The target was the tRNA/rRNA methyltransferase SpoU type domain-containing protein from Thermoproteota, possibly a single domain of it.

Target sequence: MNLSVIFYHPKNPQNLHDVAALAASLRARLYVVPRPGVDYKLEMLQGRLRSRLVMVGSLAEAVDRIGDANYIVLETYGNKYLHEVKMEGDSIVLVIGAEDYGIPPSLLEALKRPVTVAKIPTAVQGMSYNVAASLAMALYEVYRRLRAGSP

Starting minibinder sequence: DEDEKIEELFELFFEAVELLSSDDEDADEKIEEKLKRMKELSEEVDFELGEAIIRFVERQFRRRLRRRR

Predicted starting complex, target first:
Amino acid sequence: MNLSVIFYHPKNPQNLHDVAALAASLRARLYVVPRPGVDYKLEMLQGRLRSRLVMVGSLAEAVDRIGDANYIVLETYGNKYLHEVKMEGDSIVLVIGAEDYGIPPSLLEALKRPVTVAKIPTAVQGMSYNVAASLAMALYEVYRRLRAGSP
Amino acid sequence: DEDEKIEELFELFFEAVELLSSDDEDADEKIEEKLKRMKELSEEVDFELGEAIIRFVERQFRRRLRRRR
Repeated sequence: MNLSVIFYHPKNPQNLHDVAALAASLRARLYVVPRPGVDYKLEMLQGRLRSRLVMVGSLAEAVDRIGDANYIVLETYGNKYLHEVKMEGDSIVLVIGAEDYGIPPSLLEALKRPVTVAKIPTAVQGMSYNVAASLAMALYEVYRRLRAGSP
Repeated sequence: DEDEKIEELFELFFEAVELLSSDDEDADEKIEEKLKRMKELSEEVDFELGEAIIRFVERQFRRRLRRRR
């Protein structure tokens, strides 16, 4: 089973670095859609993590390169909680968005592949988790499913 | 059991993440206690994601402490 992460328009280099470390912990490939004008300070990232990182020009390009997969977008406007989402198939892609504006829904609607938009329950209504924390929680859901389904 | 330890590790992670956003006066002490327990659990299992989330919480906690001085 293949696992990938797409990080759309990271703002804070530290969040990108945290995301890279988290993705690597489950051997996921990290695709980054860079935000114009942001220096991600990749020279400060550990070489092992940097080698797993692929820069792409757009969300659509990332999706085109990954291909057939179960695409799960982590966003507060999702209609499903993450624990309710099916994580079936040979390939799972977790998509996280910009810290300040997430992923515009119109961008998701323009993709040629269906996506599932999932949210993570919060203890405080209206609160949103740091993007790396959200990813860590989603990676745990993938991990649990892999252990339960692993022959 | 190892699965129970991993589950507890993530329960502590979830709680720590919520505390990192909290204004509670006891939040810093609670985060520190949870980190200590997470590290103890992590030593009892072979769990790379667990190690990664511990380092993440440590980094976030250091940033929080610098801001709150």

All structures and binding effects described here, however plausible, were computed rather than measured.

## Round 1

The F13Y variant was predicted to bind far more weakly than its parent, the starting design. In the binder's first helix, Phe13 lay against target Ala133, Ala136 and Met137. Tyrosine kept these contacts and hydrogen-bonded to the Ala133 backbone, but burying a hydroxyl in this nonpolar patch may have cost more than the bond repaid.

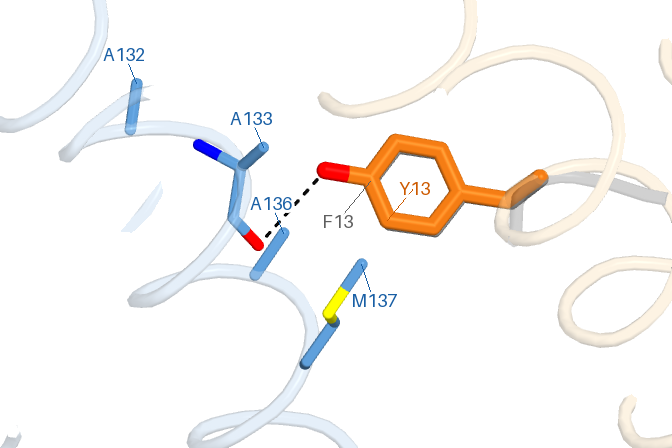
F13Y beside target Ala133, Ala136 and Met137, with the old side chain gray, the new one orange and target residues blue. Only one of the repeated predictions is pictured each time, with dashes for its possible hydrogen bonds; only those that persist from model to model count as bonds in the text.

## Round 2

Under F47P, the modelled interface became much weaker. Binder loop residue Phe47 had rested against target Tyr143, whereas proline found no stable partner. The binder shifted, losing contacts with target Ser25, Tyr129 and Leu139, which suggested that the aromatic ring helped to seat it.

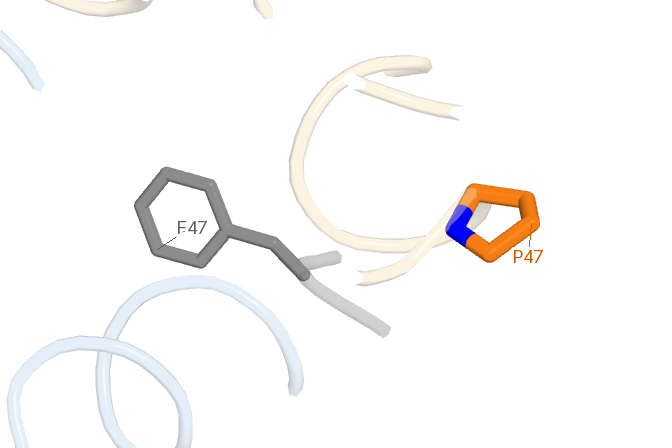
F47P, with the old binder superimposed on the new pose and no target residue near enough to draw.

## Round 3

Together, F13N and F56H were expected to weaken the complex greatly. Binder Asn13 lost the nonpolar contacts of Phe13. In the binder's third helix, Phe56 had touched target Asp18, Ala132 and Ala133; histidine hydrogen-bonded to that aspartate but lost Ala133. Reduced hydrophobic burial at either position could have been responsible.

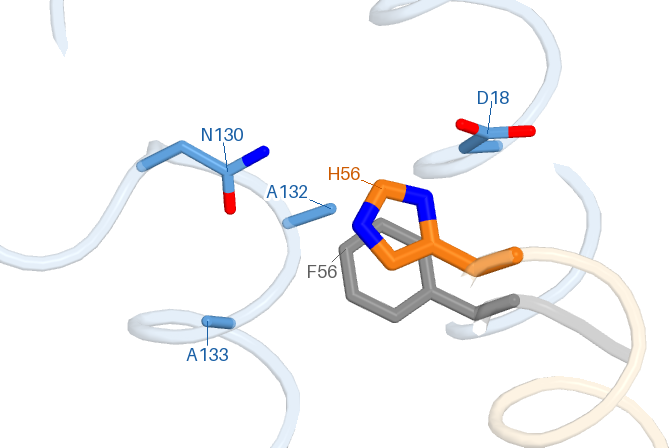
F56H near target Asp18, Ala132 and Ala133.

## Round 4

With F56D, predicted binding moved sharply downward. The variant could not be placed reliably on the target, so its contacts were unknown. Aspartate presumably gave up the ring's packing while bringing a negative charge close to target Asp18.

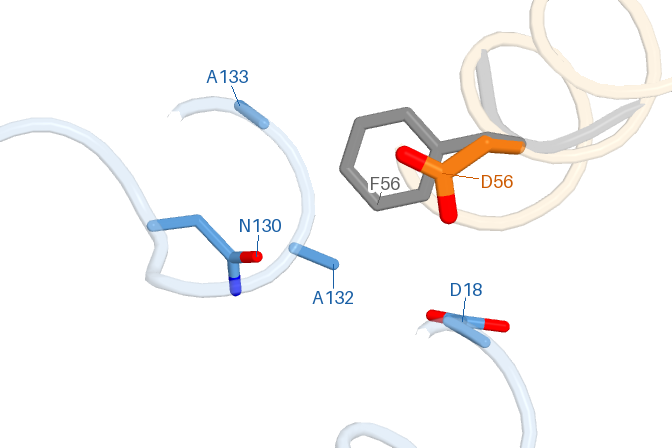
F56D superimposed on the parent's pose, near target Asp18, Ala132 and Ala133.

## Round 5

According to the model, S21I likely enhanced binding. Ser21, in the binder's first helix, had touched only Met127 in a target loop. Isoleucine also reached Val124, probably covering this hydrophobic pair better than a small polar residue could. The mutation was carried forward.

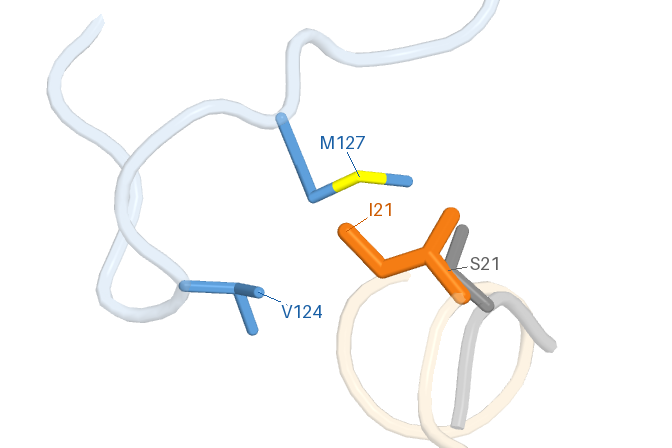
S21I beside target Val124 and Met127.

## Round 6

The D3E/F13W variant was a much weaker predicted binder than the parent. Binder Glu3 still touched target Arg147 but lacked the salt bridge made by Asp3. Trp13 retained the partners of Phe13, while binder Val17 lost target Ala133 and binder Glu18 lost its bond to the target Ala123 backbone. The larger ring may have displaced its neighbours, although neither mutation was isolated here.

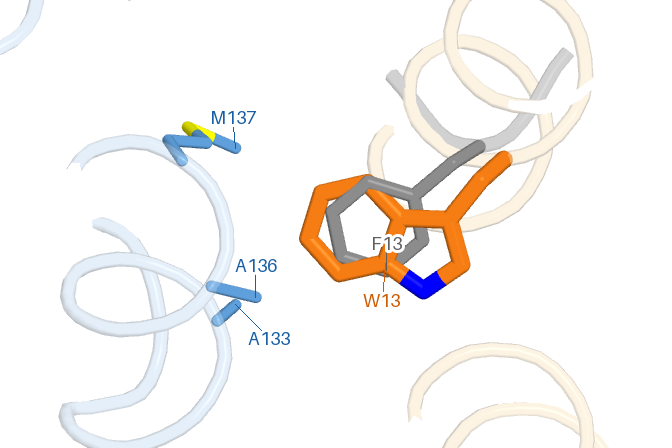
F13W against target Ala133, Ala136 and Met137.

## Round 7

Under F10N and E48Y, the computed interface weakened greatly. Both binder positions kept their target partners: Tyr140 for residue 10 in the first helix and Ser25 for residue 48 in the third. Asparagine would cover Tyr140 less well than phenylalanine, but the contacts did not establish which mutation was costly.

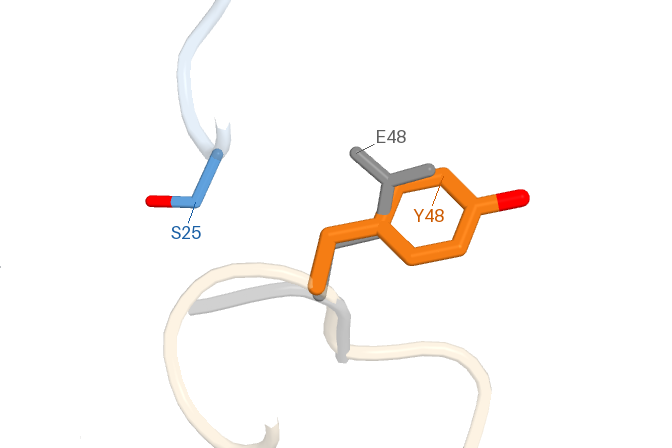
E48Y beside target Ser25.

## Round 8

F47D was expected to weaken the complex. Binder Asp47 stayed against target Tyr143 and added a hydrogen bond to it. That bond apparently could not replace the broad aromatic surface, which proline had also removed.

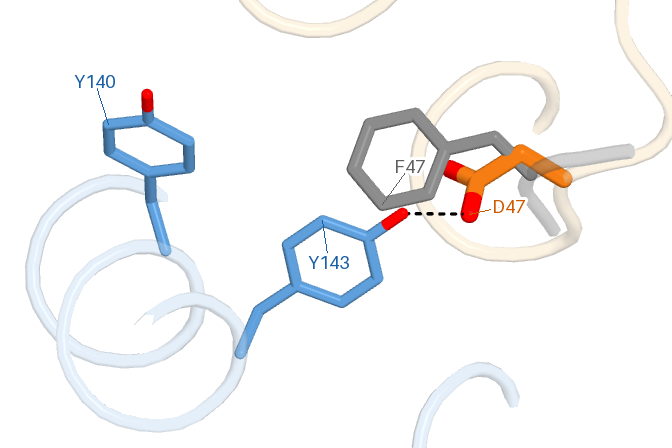
F47D near target Tyr140 and Tyr143.

## Round 9

For V17I combined with F47D, the predicted direction of binding was downward. Binder Ile17 met the same target residues as valine: Tyr129, Ala133 and Met137. Binder Asp47 now only hydrogen-bonded to target Tyr143. Since F47D alone had been unfavorable, it probably explained the decline.

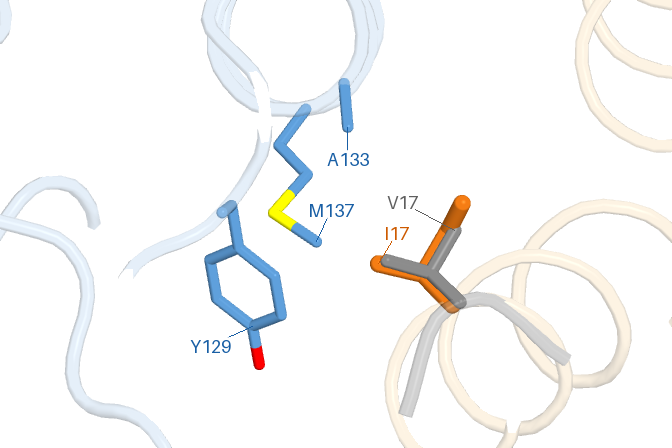
V17I among target Tyr129, Ala133 and Met137.

## Round 10

The model indicated that F14V likely enhanced binding. In the binder's first helix, valine preserved the contact of Phe14 with target Met137. Binder Phe10 additionally reached target Ala136 and Met137, and binder Phe47 reached target Tyr140, so the smaller residue may have let these rings settle closer. F14V joined S21I in the parent.

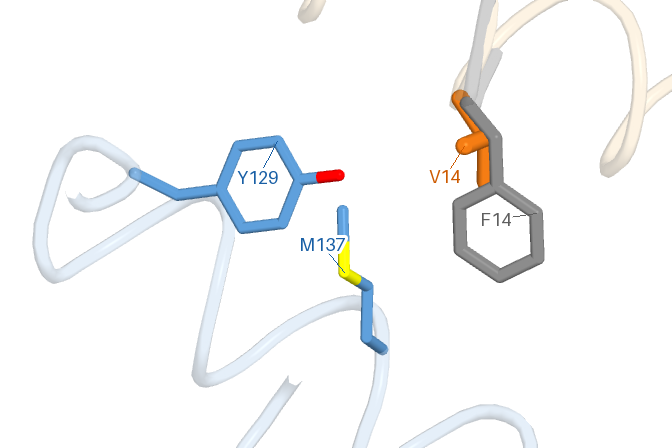
F14V near target Tyr129 and Met137.

## Round 11

The E18D variant was about equal to the parent in predicted binding. Binder Glu18 had touched and hydrogen-bonded to both target Tyr129 and the Ala123 backbone. The shorter aspartate retained only Tyr129, which apparently sufficed. The mutation was not adopted in this round.

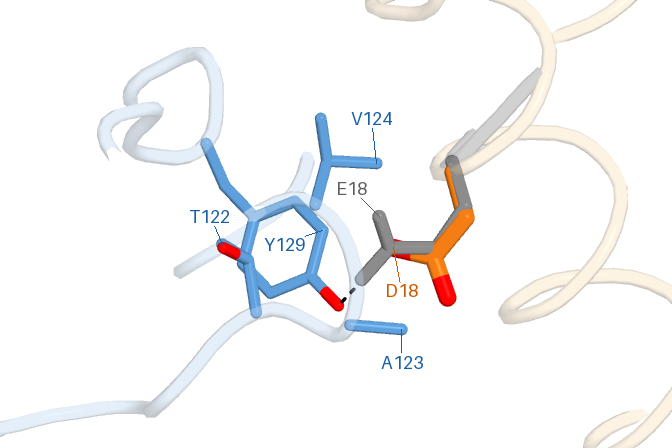
E18D near target Ala123 and Tyr129.

## Round 12

Under A52L, the modelled interface became neither appreciably stronger nor weaker. Ala52, in the binder's third helix, had touched target Leu22, and leucine added target Ala21. Gains here and elsewhere may have been offset as binder Phe47 lost target Tyr140 and binder Phe56 lost target Asp18.

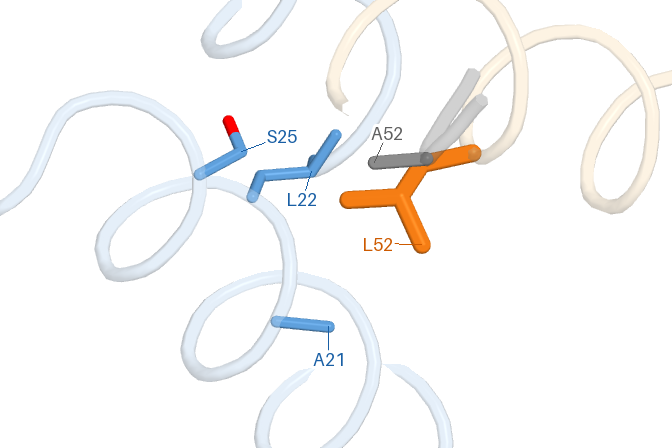
A52L beside target Ala21, Leu22 and Ser25.

## Round 13

I6F with R59K was expected to weaken the complex substantially. In the binder's first helix, Phe6 added target Tyr140 to the Tyr143 contact of isoleucine, while binder Phe47 and Leu49 both lost Tyr140, perhaps through crowding. Lys59, in the third helix, preserved the arginine's salt bridge to target Asp18, but its share of the loss was unresolved.

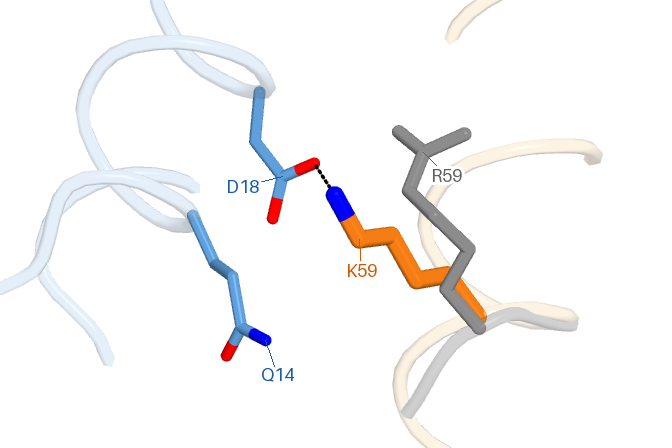
R59K near target Gln14 and Asp18.

## Round 14

A52Y paired with R59K sent predicted binding steeply downward. Binder Tyr52 reached target Ala21 as well as Leu22, and binder Lys59 again formed the salt bridge. Binder Phe56 lost target Asp18, but it had also done so with the tolerated A52L. The tyrosine may have been too bulky, or lysine an inadequate substitute for arginine.

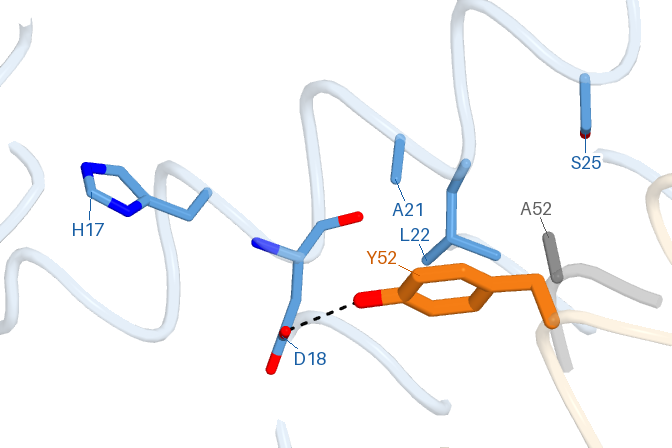
A52Y near target Asp18, Ala21, Leu22 and Ser25.

## Round 15

By the model's account, L49I likely diminished binding. Leu49, in the binder's third helix, had contacted target Leu139 and Tyr140. Isoleucine exchanged Tyr140 for target Leu26, and binder Glu48 lost target Ser25. Side-chain shape therefore seemed to matter beyond hydrophobicity.

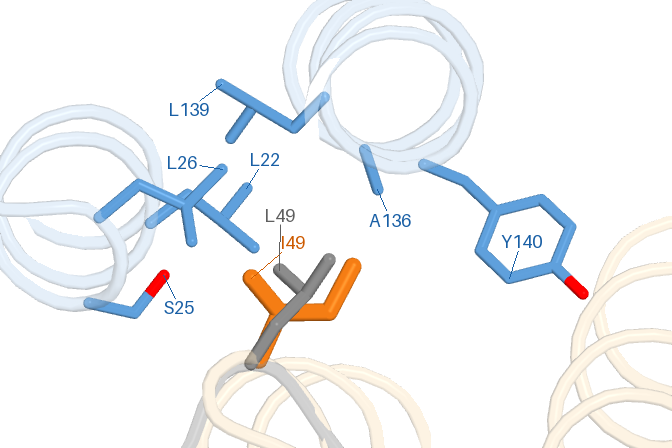
L49I among target Leu26, Leu139 and Tyr140.

## Round 16

The V17N/E18D variant was a stronger predicted binder than the parent. Binder Asn17 kept target Tyr129 but gave up Ala133. Binder Asp18 now held the hydrogen bonds to both target Tyr129 and the Ala123 backbone, and binder Ile21 gained target Thr122. Because E18D alone had been neutral, V17N or the pairing probably improved the fit to this loop. Both were carried forward.

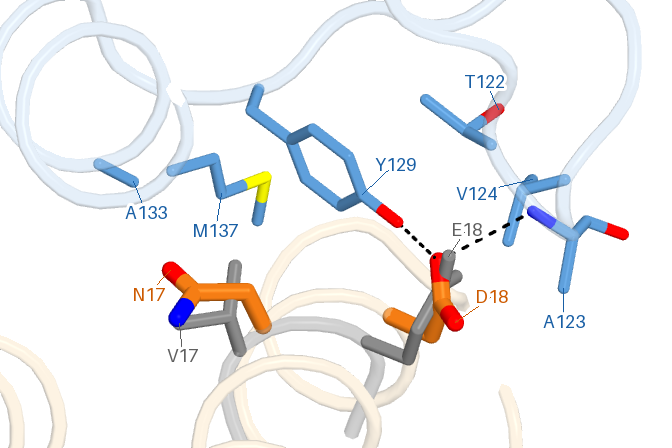
V17N and E18D near target Thr122, Ala123, Tyr129 and Ala133.

## Round 17

Under V14A and N17D, the computed interface became far weaker. Binder Val14 had only grazed target Tyr129 and Met137, and alanine made no lasting contact. Binder Asp17 still met Tyr129, but binder Asp18 lost target Ala123 and binder Phe10 lost target Ala136. Either the smaller residue or the adjacent negative charges could have disturbed the fit.

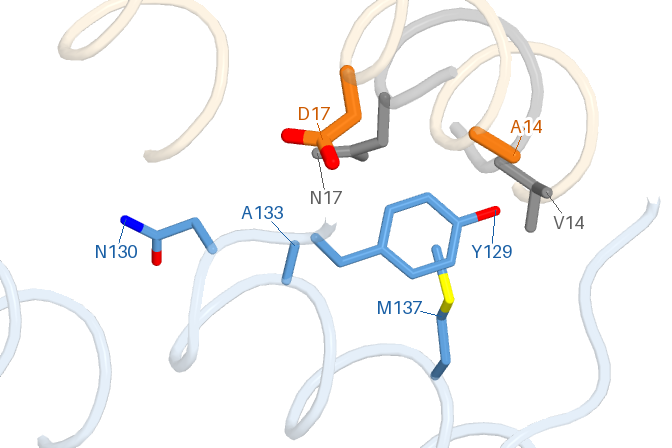
V14A and N17D near target Tyr129, Ala133 and Met137.

## Round 18

A52L, tested on the updated parent, was expected to leave the complex essentially unchanged. Binder Leu52 again added target Ala21 to Leu22. Contacts were seemingly just redistributed: binder Val14 and Asn17 gained target Met137, while binder Phe10 lost target Ala136 and Met137. Alanine was retained.

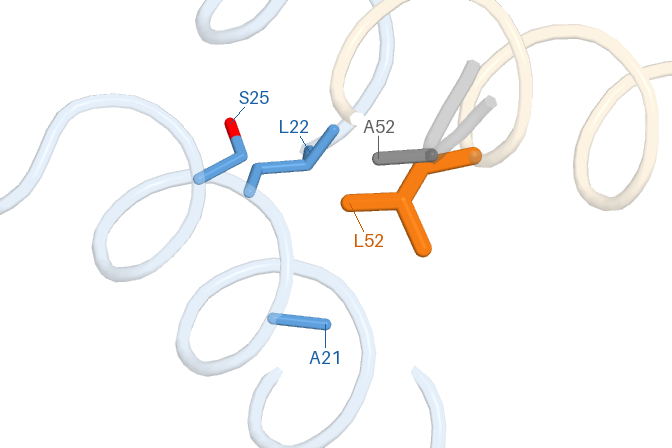
A52L against target Ala21, Leu22 and Ser25.

## Round 19

With D3E, predicted binding showed no clear movement. Binder Glu3 lost the salt bridge to target Arg147 and made no persistent contact, so it was not adopted. The bridge appeared dispensable, pointing to F13W as the likelier cause of the loss in round 6.

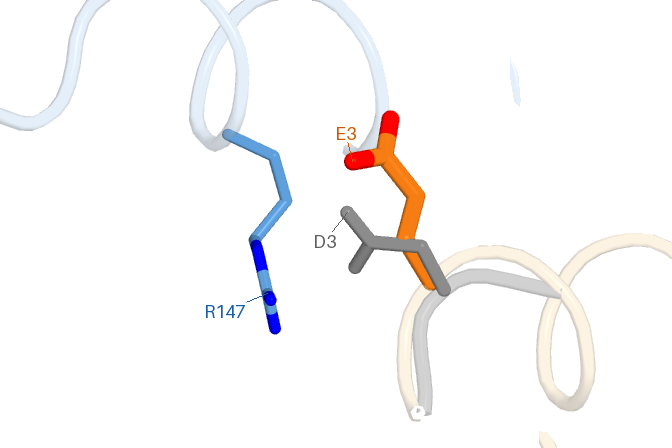
D3E near target Arg147.

## Overall design and target preferences

The best design came from round 16 and carried F14V, V17N, E18D and S21I. It was predicted to bind far better than the starting design, with a confidently modelled interface.

Final sequence: DEDEKIEELFELFVEANDLLISDDEDADEKIEEKLKRMKELSEEVDFELGEAIIRFVERQFRRRLRRRR

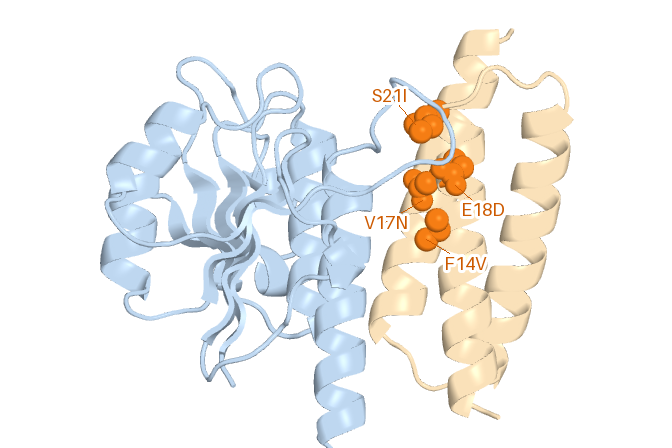
The final complex, with the target pale blue, the binder pale orange and side chains differing from the start as orange spheres.

The predictions favored a hydrophobic core of closely fitted shapes: binder Phe13 against target Ala133, Ala136 and Met137, binder Phe56 against target Ala132 and Ala133, and binder Phe47 and Leu49 against the target's Leu139, Tyr140 and Tyr143. Binder Ile6, Phe10 and Arg59, the last paired with target Asp18, seemed best retained, although they were changed only in combinations.

Along the target loop from Thr122 to Tyr129, the predictions favored a binder with hydrophobic Ile21, neutral polar Asn17 and hydrogen-bonding Asp18, with valine rather than phenylalanine nearby at position 14. Binder position 3 tolerated either acidic residue, and position 52 accepted alanine or leucine.

Changes to avoid in the binder, by these predictions, were polar or larger replacements for Phe13, aspartate at 47 or 56, proline at 47 and isoleucine at 49. New hydrogen bonds did not rescue any variant that had given up a core phenylalanine.